The target was a VRR-NUC domain-containing protein.

Target sequence: MTEHEIQKLIQVALSQHKCSVFRTNVGKVQTIDHRWFDTGLPQGFPDLMGYRWVDNQIFMIEVKTKTGKPRKDQLKFHEFLQSHNVIHGIARSVQDALMIVDGGLVGYGYE

Starting binder: SSKEQVRNLFAEIRAMLRFILRLLKKAKPTPAILFILRMMTVYYAKGAKKLAELARDQGLMTKEGEKILKQIYELLVKVRAKLAEVAKKFQ

Predicted starting complex, target first:
């Protein structure tokens, strides 16, 4: 299963789970000269961001395949989130994402 | 790739700005979250401007895209004002 497919499954599951979730990477457009233009956030920003309806706490989720590893820029952003106790983690499945959100986990899947 | 993709990108930026504004109004974010929301706002504002320039230069802008872009600029005024208001609570 690709990272994109895993991300779609997570977004569907979270959208049904008393929270609001958005992907942070907006799409791309191919120019007339066949180049790609990307309007997304800087490298290392987590793939998903949302909030829990019960307490309005914000969460962020980095999506990876079973074997995928965070890049250096993703680890740096994680360190910032960790130091400020922001709910976040790496999700490789819907179950991972639900654990991070429901449990309010900080730094899940990084160490 | 087409006029529809450009319009859809504008719509996605608009949705993210609405999300940021909602959080600023409802959640009273911590300083760390405020920093993140401010950074996101800067990048989406820059992205919208660059997308508009590209779309006009390449004939990809539509009437609907221009309407959404106007709404993005209106949202940016509100988001920036709310960011400043919330920031005063931290100094």
């Amino acid at each position: 299963m690709t990272e994109h497919e895993i991300q779609k499954l997570i977004q569907v599951a979270l959208s049904q789970h008393k929270c609001s979730v958005f992907r942070t990477n907006v799409g791309k457009v191919q120019t007339i000269d066949h180049r790609w233009f990307d309007t997304g956030l800087p490298q290392g920003f987590p793939d998903l961001m949302g909030y829990r309806w019960v307490d309005n706490q914000i969460f962020m989720i980095e999506v990876k395949t079973k074997t995928g590893k965070p890049r250096k820029d993703q680890l740096k952003f994680h360190e910032f989130l960790q130091s400020h106790n922001v709910i976040h983690g790496i999700a490789r499945s819907v179950q991972d994402a639900l654990m991070i959100v429901d449990g309010g986990l900080v730094g899940y899947g990084y160490e | 790739s087409s006029k529809e993709q450009v319009r859809n990108l504008f719509a996605e930026i608009r949705a993210m700005l609405r999300f940021i504004l909602r959080l600023l109004k409802k959640a009273k974010p911590t300083p760390a979250i405020l920093f993140i929301l401010r950074m996101m706002t800067v990048y989406y504002a820059k992205g919208a401007k660059k997308l508009a320039e590209l779309a006009r230069d390449q004939g990809l802008m539509t009437k609907e895209g221009e309407k959404i872009l106007k709404q993005i600029y209106e949202l940016l005024v509100k988001v920036r004002a709310k960011l400043a208001e919330v920031a005063k609570k931290f100094q």

All structures and binding outcomes described here were predicted computationally, not measured.

## Met16Asn/Lys50Asp

In the starting binder, Met16 lay against target Phe22, and Lys50 against target Phe37. Met16Asn/Lys50Asp yielded a binder predicted to grip the target more firmly, and it became the current lead. Both contacts persisted, and Asn16 added a hydrogen bond to the backbone of target Arg23. Giving that backbone a polar partner probably helped, although the two mutations were not tested separately.

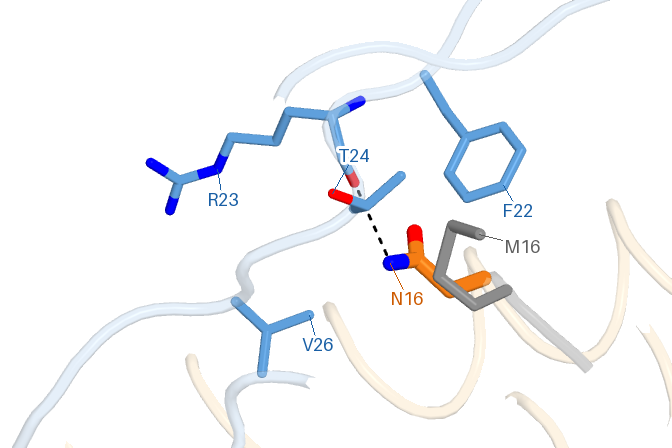
Met16Asn, with the old side chain in gray, the new one in orange, and target Phe22, Arg23, Thr24 and Val26 in blue. Each close-up shows one of several predicted models, with close polar atoms joined by dashes; the text follows the consensus of the predictions, so the two can differ.

## Tyr44Leu/Leu51Ala

Binder Tyr44 hydrogen-bonded to the backbone of target Thr24 and touched Leu41, while binder Leu51 met target Phe37. Predicted binding worsened with Tyr44Leu/Leu51Ala. Leu44 still reached target Leu41 but had no hydroxyl for the hydrogen bond, and Ala51 only grazed Phe37. Binder Asn16 also lost its hydrogen bond, so both polar and nonpolar losses may have contributed.

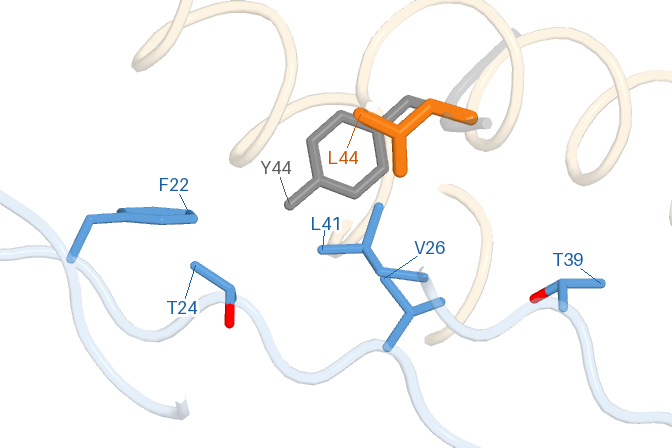
Tyr44Leu beside target Phe22, Thr24 and Leu41.

## Phe19Met/Asp50Val

Binder Phe19 contacted target Ser20, Val21, Phe22, Gly50 and Tyr51, and binder Asp50 touched target Phe37. Modelled binding after Phe19Met/Asp50Val was on par with that of the current lead, which was retained. Met19 reached only Ser20 and Phe22 of that patch, while Val50 stayed on Phe37. A flexible hydrophobic side chain apparently sufficed in place of the ring.

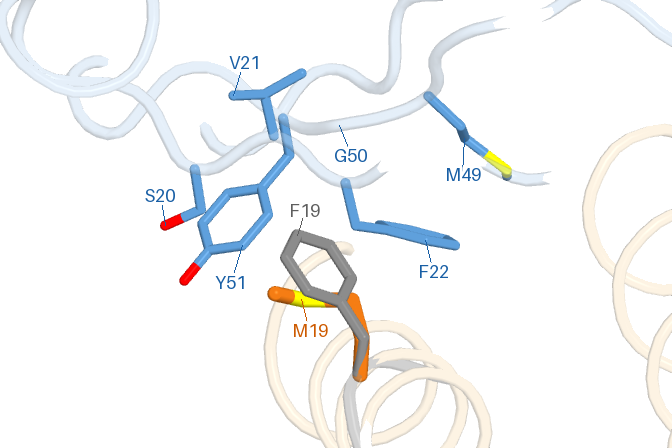
Phe19Met among target Ser20, Val21, Phe22 and Tyr51.

## Leu9Lys/Tyr44Asn

Binder Leu9 rested on target Val26, Gly27, Val29 and Phe37, and binder Tyr44 engaged target Thr24 and Leu41. Leu9Lys/Tyr44Asn gave a mutant expected to hold the target far less firmly than the current lead. Lys9 contacted target Val29 and Thr39, Asn44 scarcely reached the target, and binder Asn16 lost its hold on target Phe22 and Arg23. Placing a charge on a nonpolar patch probably compounded the loss of the tyrosine.

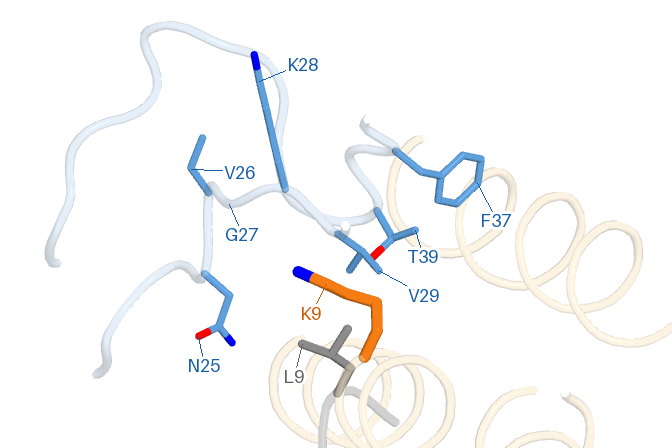
Leu9Lys near target Val26, Val29, Phe37 and Thr39.

## Lys26Phe/Asp57Glu

Lys26, at the end of the binder's first helix, leaned on target Tyr51, whereas binder Asp57 had no consistent partner. Computed binding held steady with Lys26Phe/Asp57Glu, and neither mutation was kept. Phe26 made a backbone hydrogen bond to target Asn56, but its ring found no packing partner, which may explain the lack of benefit.

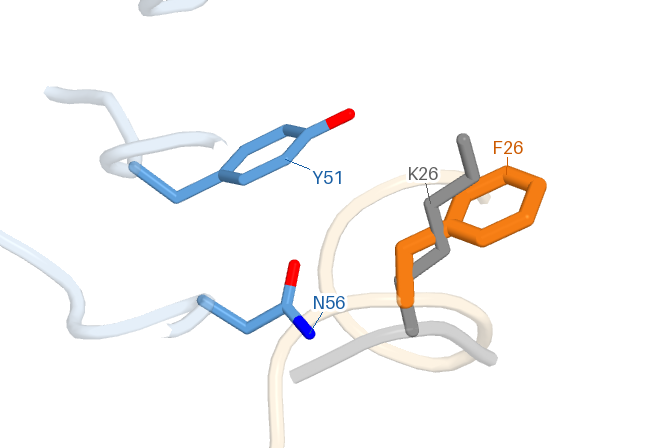
Lys26Phe with target Tyr51 and Asn56.

## Phe35Met/Tyr43Ile

In the binder's second helix, Phe35 met target Phe80, and Tyr43 covered target Leu41 and Pro42. Predicted binding after Phe35Met/Tyr43Ile was worse than that of the current lead. Met35 remained on Phe80, while Ile43 shifted to target Gly40 and Leu41. Binder Ile36 and Tyr44 parted from target Phe77 and Leu41, respectively. Loss of the aromatic pairing with Phe80 or looser packing nearby could account for the decline.

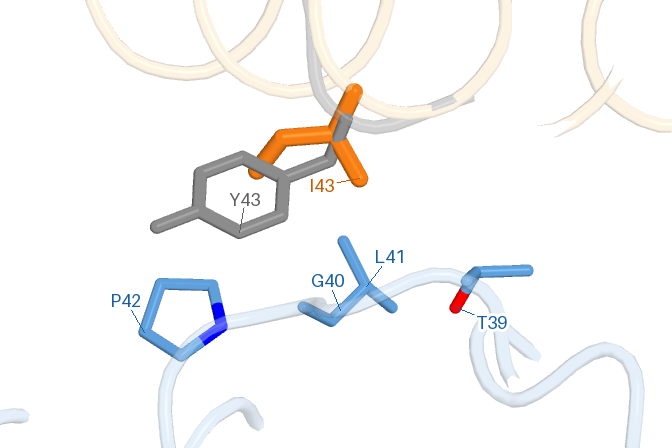
Tyr43Ile alongside target Gly40, Leu41 and Pro42.

## Glu12Asp/Asp50Tyr

Binder Glu12 formed a salt bridge with target Arg23 and touched Val26, while binder Asp50 lay on target Phe37. Glu12Asp/Asp50Tyr produced a binder predicted to grip about as firmly as the current lead, and it was not adopted. All of these contacts survived, suggesting that neither the length of the acid at position 12 nor the bulk at position 50 mattered much.

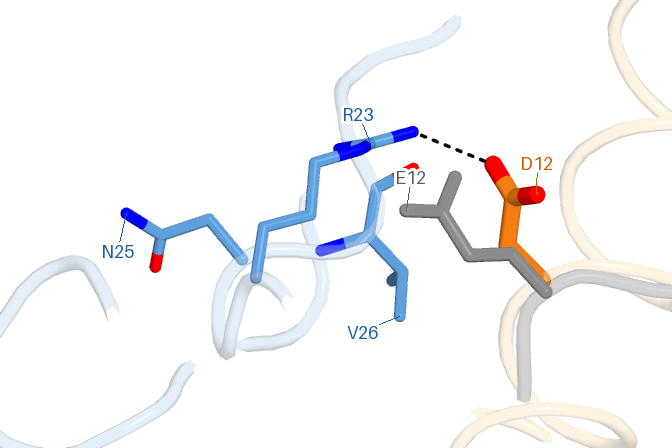
Glu12Asp near target Arg23, Asn25 and Val26.

## Leu9Val/Glu12Arg

Binder Leu9 and Glu12 both touched target Val26, with Glu12 also paired to target Arg23. Modelled binding improved with Leu9Val/Glu12Arg, making this mutant the current lead. Val9 settled on the target loop from Val26 to Lys28. Binder Gln5 and Val6 now reached target Val29, and Gln5 hydrogen-bonded to the backbone of target Gln30. The smaller valine may have seated the first helix better, even though Arg12 replaced the salt bridge with a close approach of like charges.

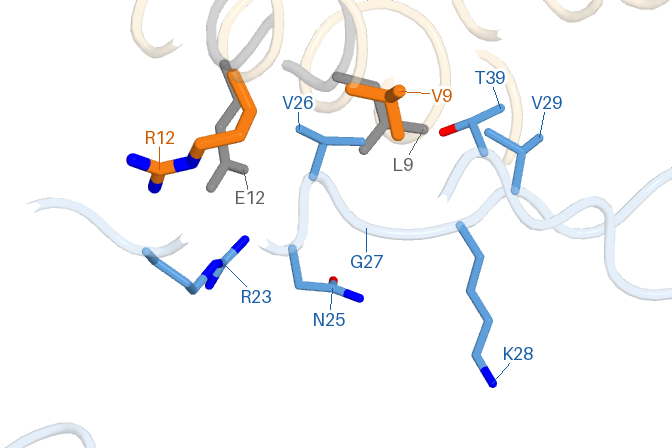
Leu9Val/Glu12Arg facing target Arg23, Val26, Gly27, Lys28 and Val29.

## Pro29Ile/Phe35Tyr

Pro29, in a binder loop, made no lasting target contact, and Phe35 sat against target Phe80. Computed binding after Pro29Ile/Phe35Tyr was better than that of the current lead, so both mutations were carried forward. Tyr35 preserved the aromatic contact, Ile29 brushed target Ile58, and binder Lys28 gained a backbone-to-backbone hydrogen bond with target Asn56. Removing the rigid proline may have let the loop form that bond, although a contribution from Tyr35 could not be excluded.

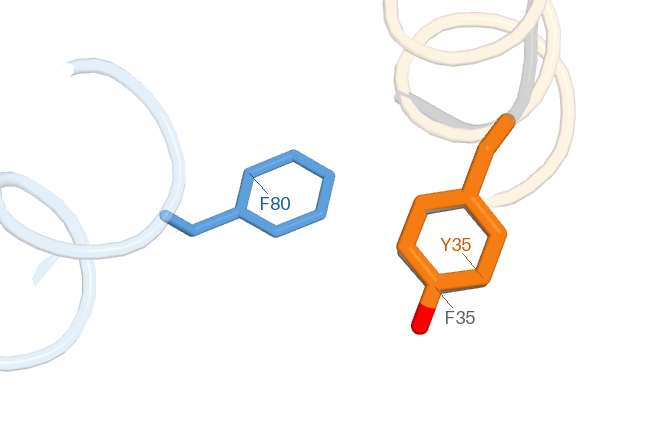
Phe35Tyr next to target Phe80.

## Ile33Trp/Tyr43Trp

Binder Ile33 fitted against target Ile58 and Val86, and binder Tyr43 spanned target Gly40 to Pro42. Ile33Trp/Tyr43Trp yielded a weaker predicted grip than that of the current lead. Trp33 additionally reached target Met49 and Met60, while Trp43 left Gly40. Binder Ile36 and Met39 lost target Met60 and Pro42, respectively, suggesting that the bulky rings displaced their neighbors.

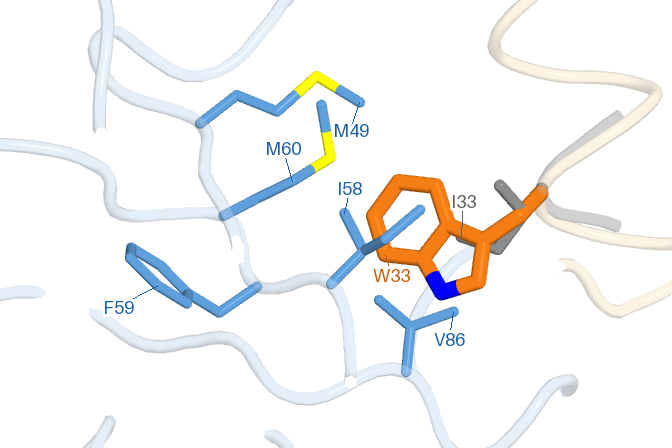
Ile33Trp among target Met49, Ile58, Met60 and Val86.

## Asn16Leu/Ala27Leu

Binder Asn16 touched target Phe22 and hydrogen-bonded to the backbone of Arg23 and Thr24, while binder Ala27 met target Tyr51 and Ile58. Predicted binding declined with Asn16Leu/Ala27Leu. Leu27 added a contact with target Asn56, and Leu16 lay on target Phe22 and Thr24 without either hydrogen bond. Leaving that backbone without its partner at position 16 was a likely cost, though crowding at position 27 was also possible.

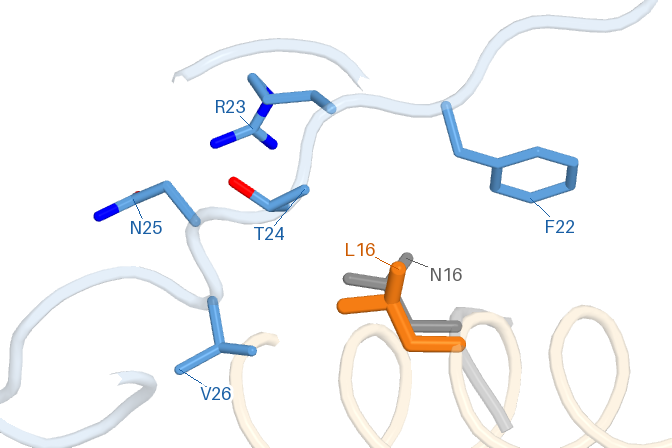
Asn16Leu beside target Phe22, Arg23 and Thr24.

## Arg12Glu/Arg22Gln

Binder Arg12 lay against target Arg23 and Val26, and binder Arg22 against target Tyr51. Modelled binding after Arg12Glu/Arg22Gln roughly matched that of the current lead, which stayed in place. Glu12 restored the salt bridge and Gln22 hydrogen-bonded to Tyr51, but binder Ile13 and Tyr44 lost target Val26. The gains and losses may have cancelled, or the charge pairing may have been worth little.

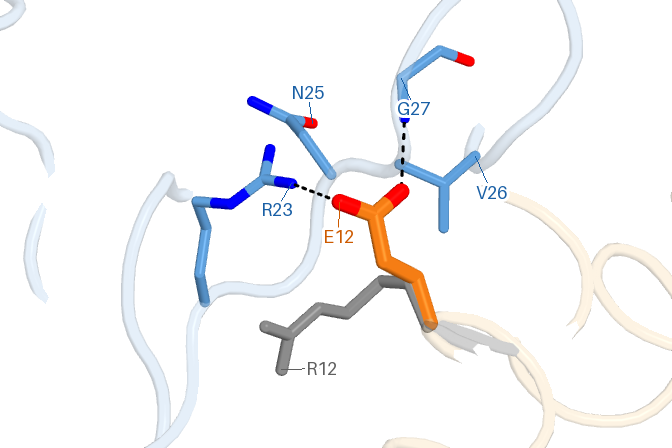
Arg12Glu with target Arg23, Val26 and Gly27.

## Asn16Trp/Leu23Ile

Binder Asn16 bonded to the target backbone next to Phe22, and binder Leu23 contacted target Tyr51 and Ile58. Asn16Trp/Leu23Ile gave a binder expected to hold about as firmly as the current lead, and it was set aside. Ile23 kept both contacts. Trp16 extended to target Met49 and still hydrogen-bonded to the backbone of target Arg23, suggesting that a hydrogen-bond donor mattered more here than size.

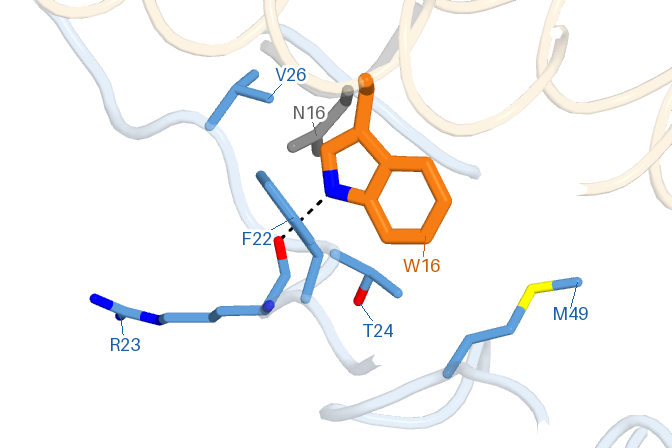
Asn16Trp among target Phe22, Arg23, Thr24 and Met49.

## Val9Met/Gly47Tyr

Binder Val9 rested on target Val26 to Lys28, while binder Gly47 only skimmed target Thr39. Computed binding was essentially unchanged by Val9Met/Gly47Tyr, and the current lead stood. Met9 reached target Val29 and Phe37, and Tyr47 covered target Val26, Phe37, Thr39 and Gly40 and bonded to the Gly27 backbone. Binder Ser2 and Gln5, however, lost their hydrogen bonds to target Gln30, possibly offsetting these gains.

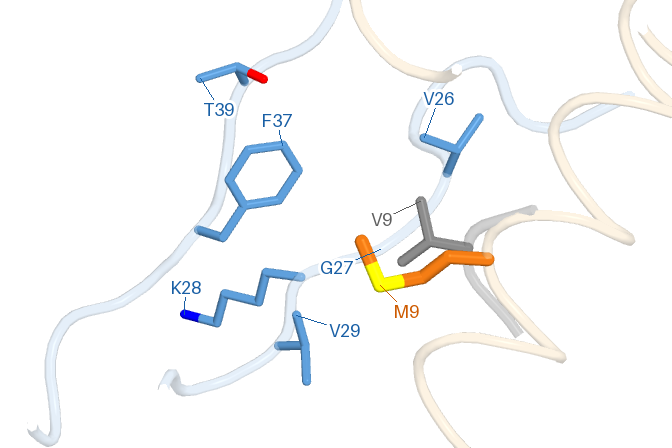
Val9Met near target Gly27, Lys28, Val29 and Phe37.

## Arg22Glu/Leu23Ile

Binder Arg22 and Leu23 both touched target Tyr51, with Leu23 also meeting target Ile58. Predicted binding after Arg22Glu/Leu23Ile was comparable to that of the current lead, and neither mutation was kept. These contacts remained, and Glu22 added a hydrogen bond to Tyr51. The site appeared indifferent to charge, perhaps because either side chain could rest its aliphatic portion on the ring.

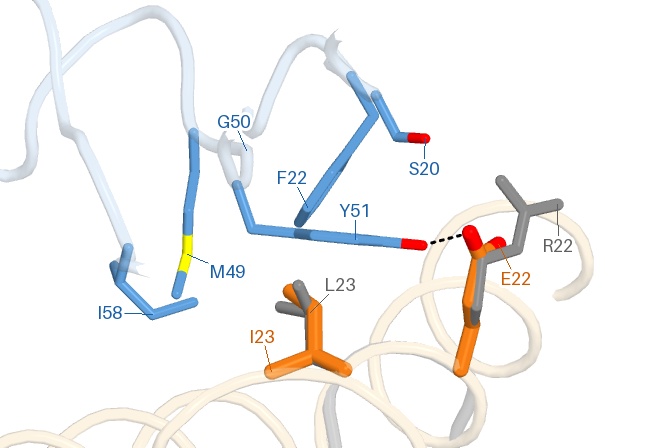
Arg22Glu/Leu23Ile with target Phe22, Met49, Tyr51 and Ile58.

## Tyr43Gly/Gly65Ala

Binder Tyr43 covered target Gly40, Leu41 and Pro42, whereas Gly65, in the binder's third helix, had no stable target contact. Tyr43Gly/Gly65Ala yielded a binder modelled to grip about as firmly as the current lead, which was retained. Gly43 only grazed Gly40, and Ala65 gained no partner. The contacts did not explain this tolerance, but the ring may have contributed little, or the helix-favoring alanine may have compensated.

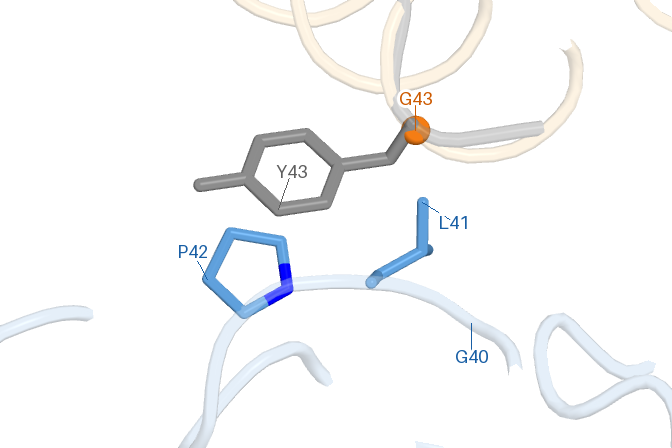
Tyr43Gly beside target Gly40, Leu41 and Pro42.

## Final design

The best design combined Met16Asn/Lys50Asp, Leu9Val/Glu12Arg and Pro29Ile/Phe35Tyr. It was predicted to bind far better than the starting binder, with a confidently modelled interface.

Final binder: SSKEQVRNVFARIRANLRFILRLLKKAKITPAILYILRMMTVYYAKGAKDLAELARDQGLMTKEGEKILKQIYELLVKVRAKLAEVAKKFQ

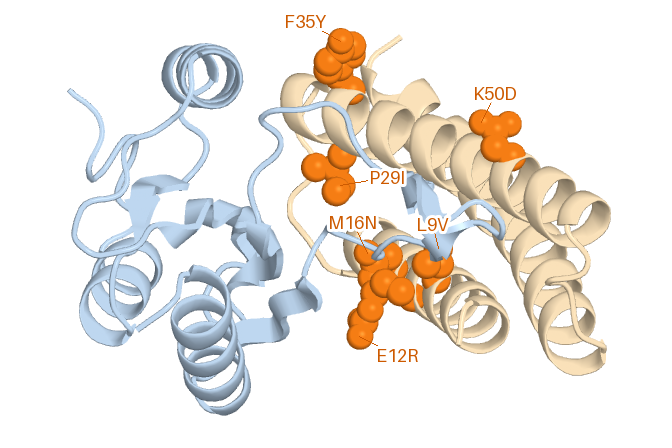
The final complex, with the target in pale blue, the binder in pale orange and the side chains that differ from the start as orange spheres.

## What the predictions favored

The predictions favored two binder helices combining hydrophobic packing with hydrogen bonds to the target backbone. Binder Phe19 and Leu23 covered the target strands around Phe22, Tyr51 and Ile58. Binder Ile33, Ile36, Met39 and Met40 lined the target surface around Phe45, Met49, Met60 and Val86, and binder Leu51 and Leu54 met target Phe37.

Because mutations came in pairs, preferences at single positions remained inferences. On the binder, they pointed to a hydrogen-bond donor at 16, tyrosine at 44, a nonpolar residue such as valine at 9, an aromatic ring at 35 and a loop able to pair with the backbone of target Asn56. Binder positions 12, 22 and 50 tolerated changes of charge, and extra contacts alone did not ensure better predicted binding. The changes to avoid were lysine at 9, leucine at 16 and 27 together, tryptophan at 33, loss of the ring at 35, and shorter side chains at 44 and 51.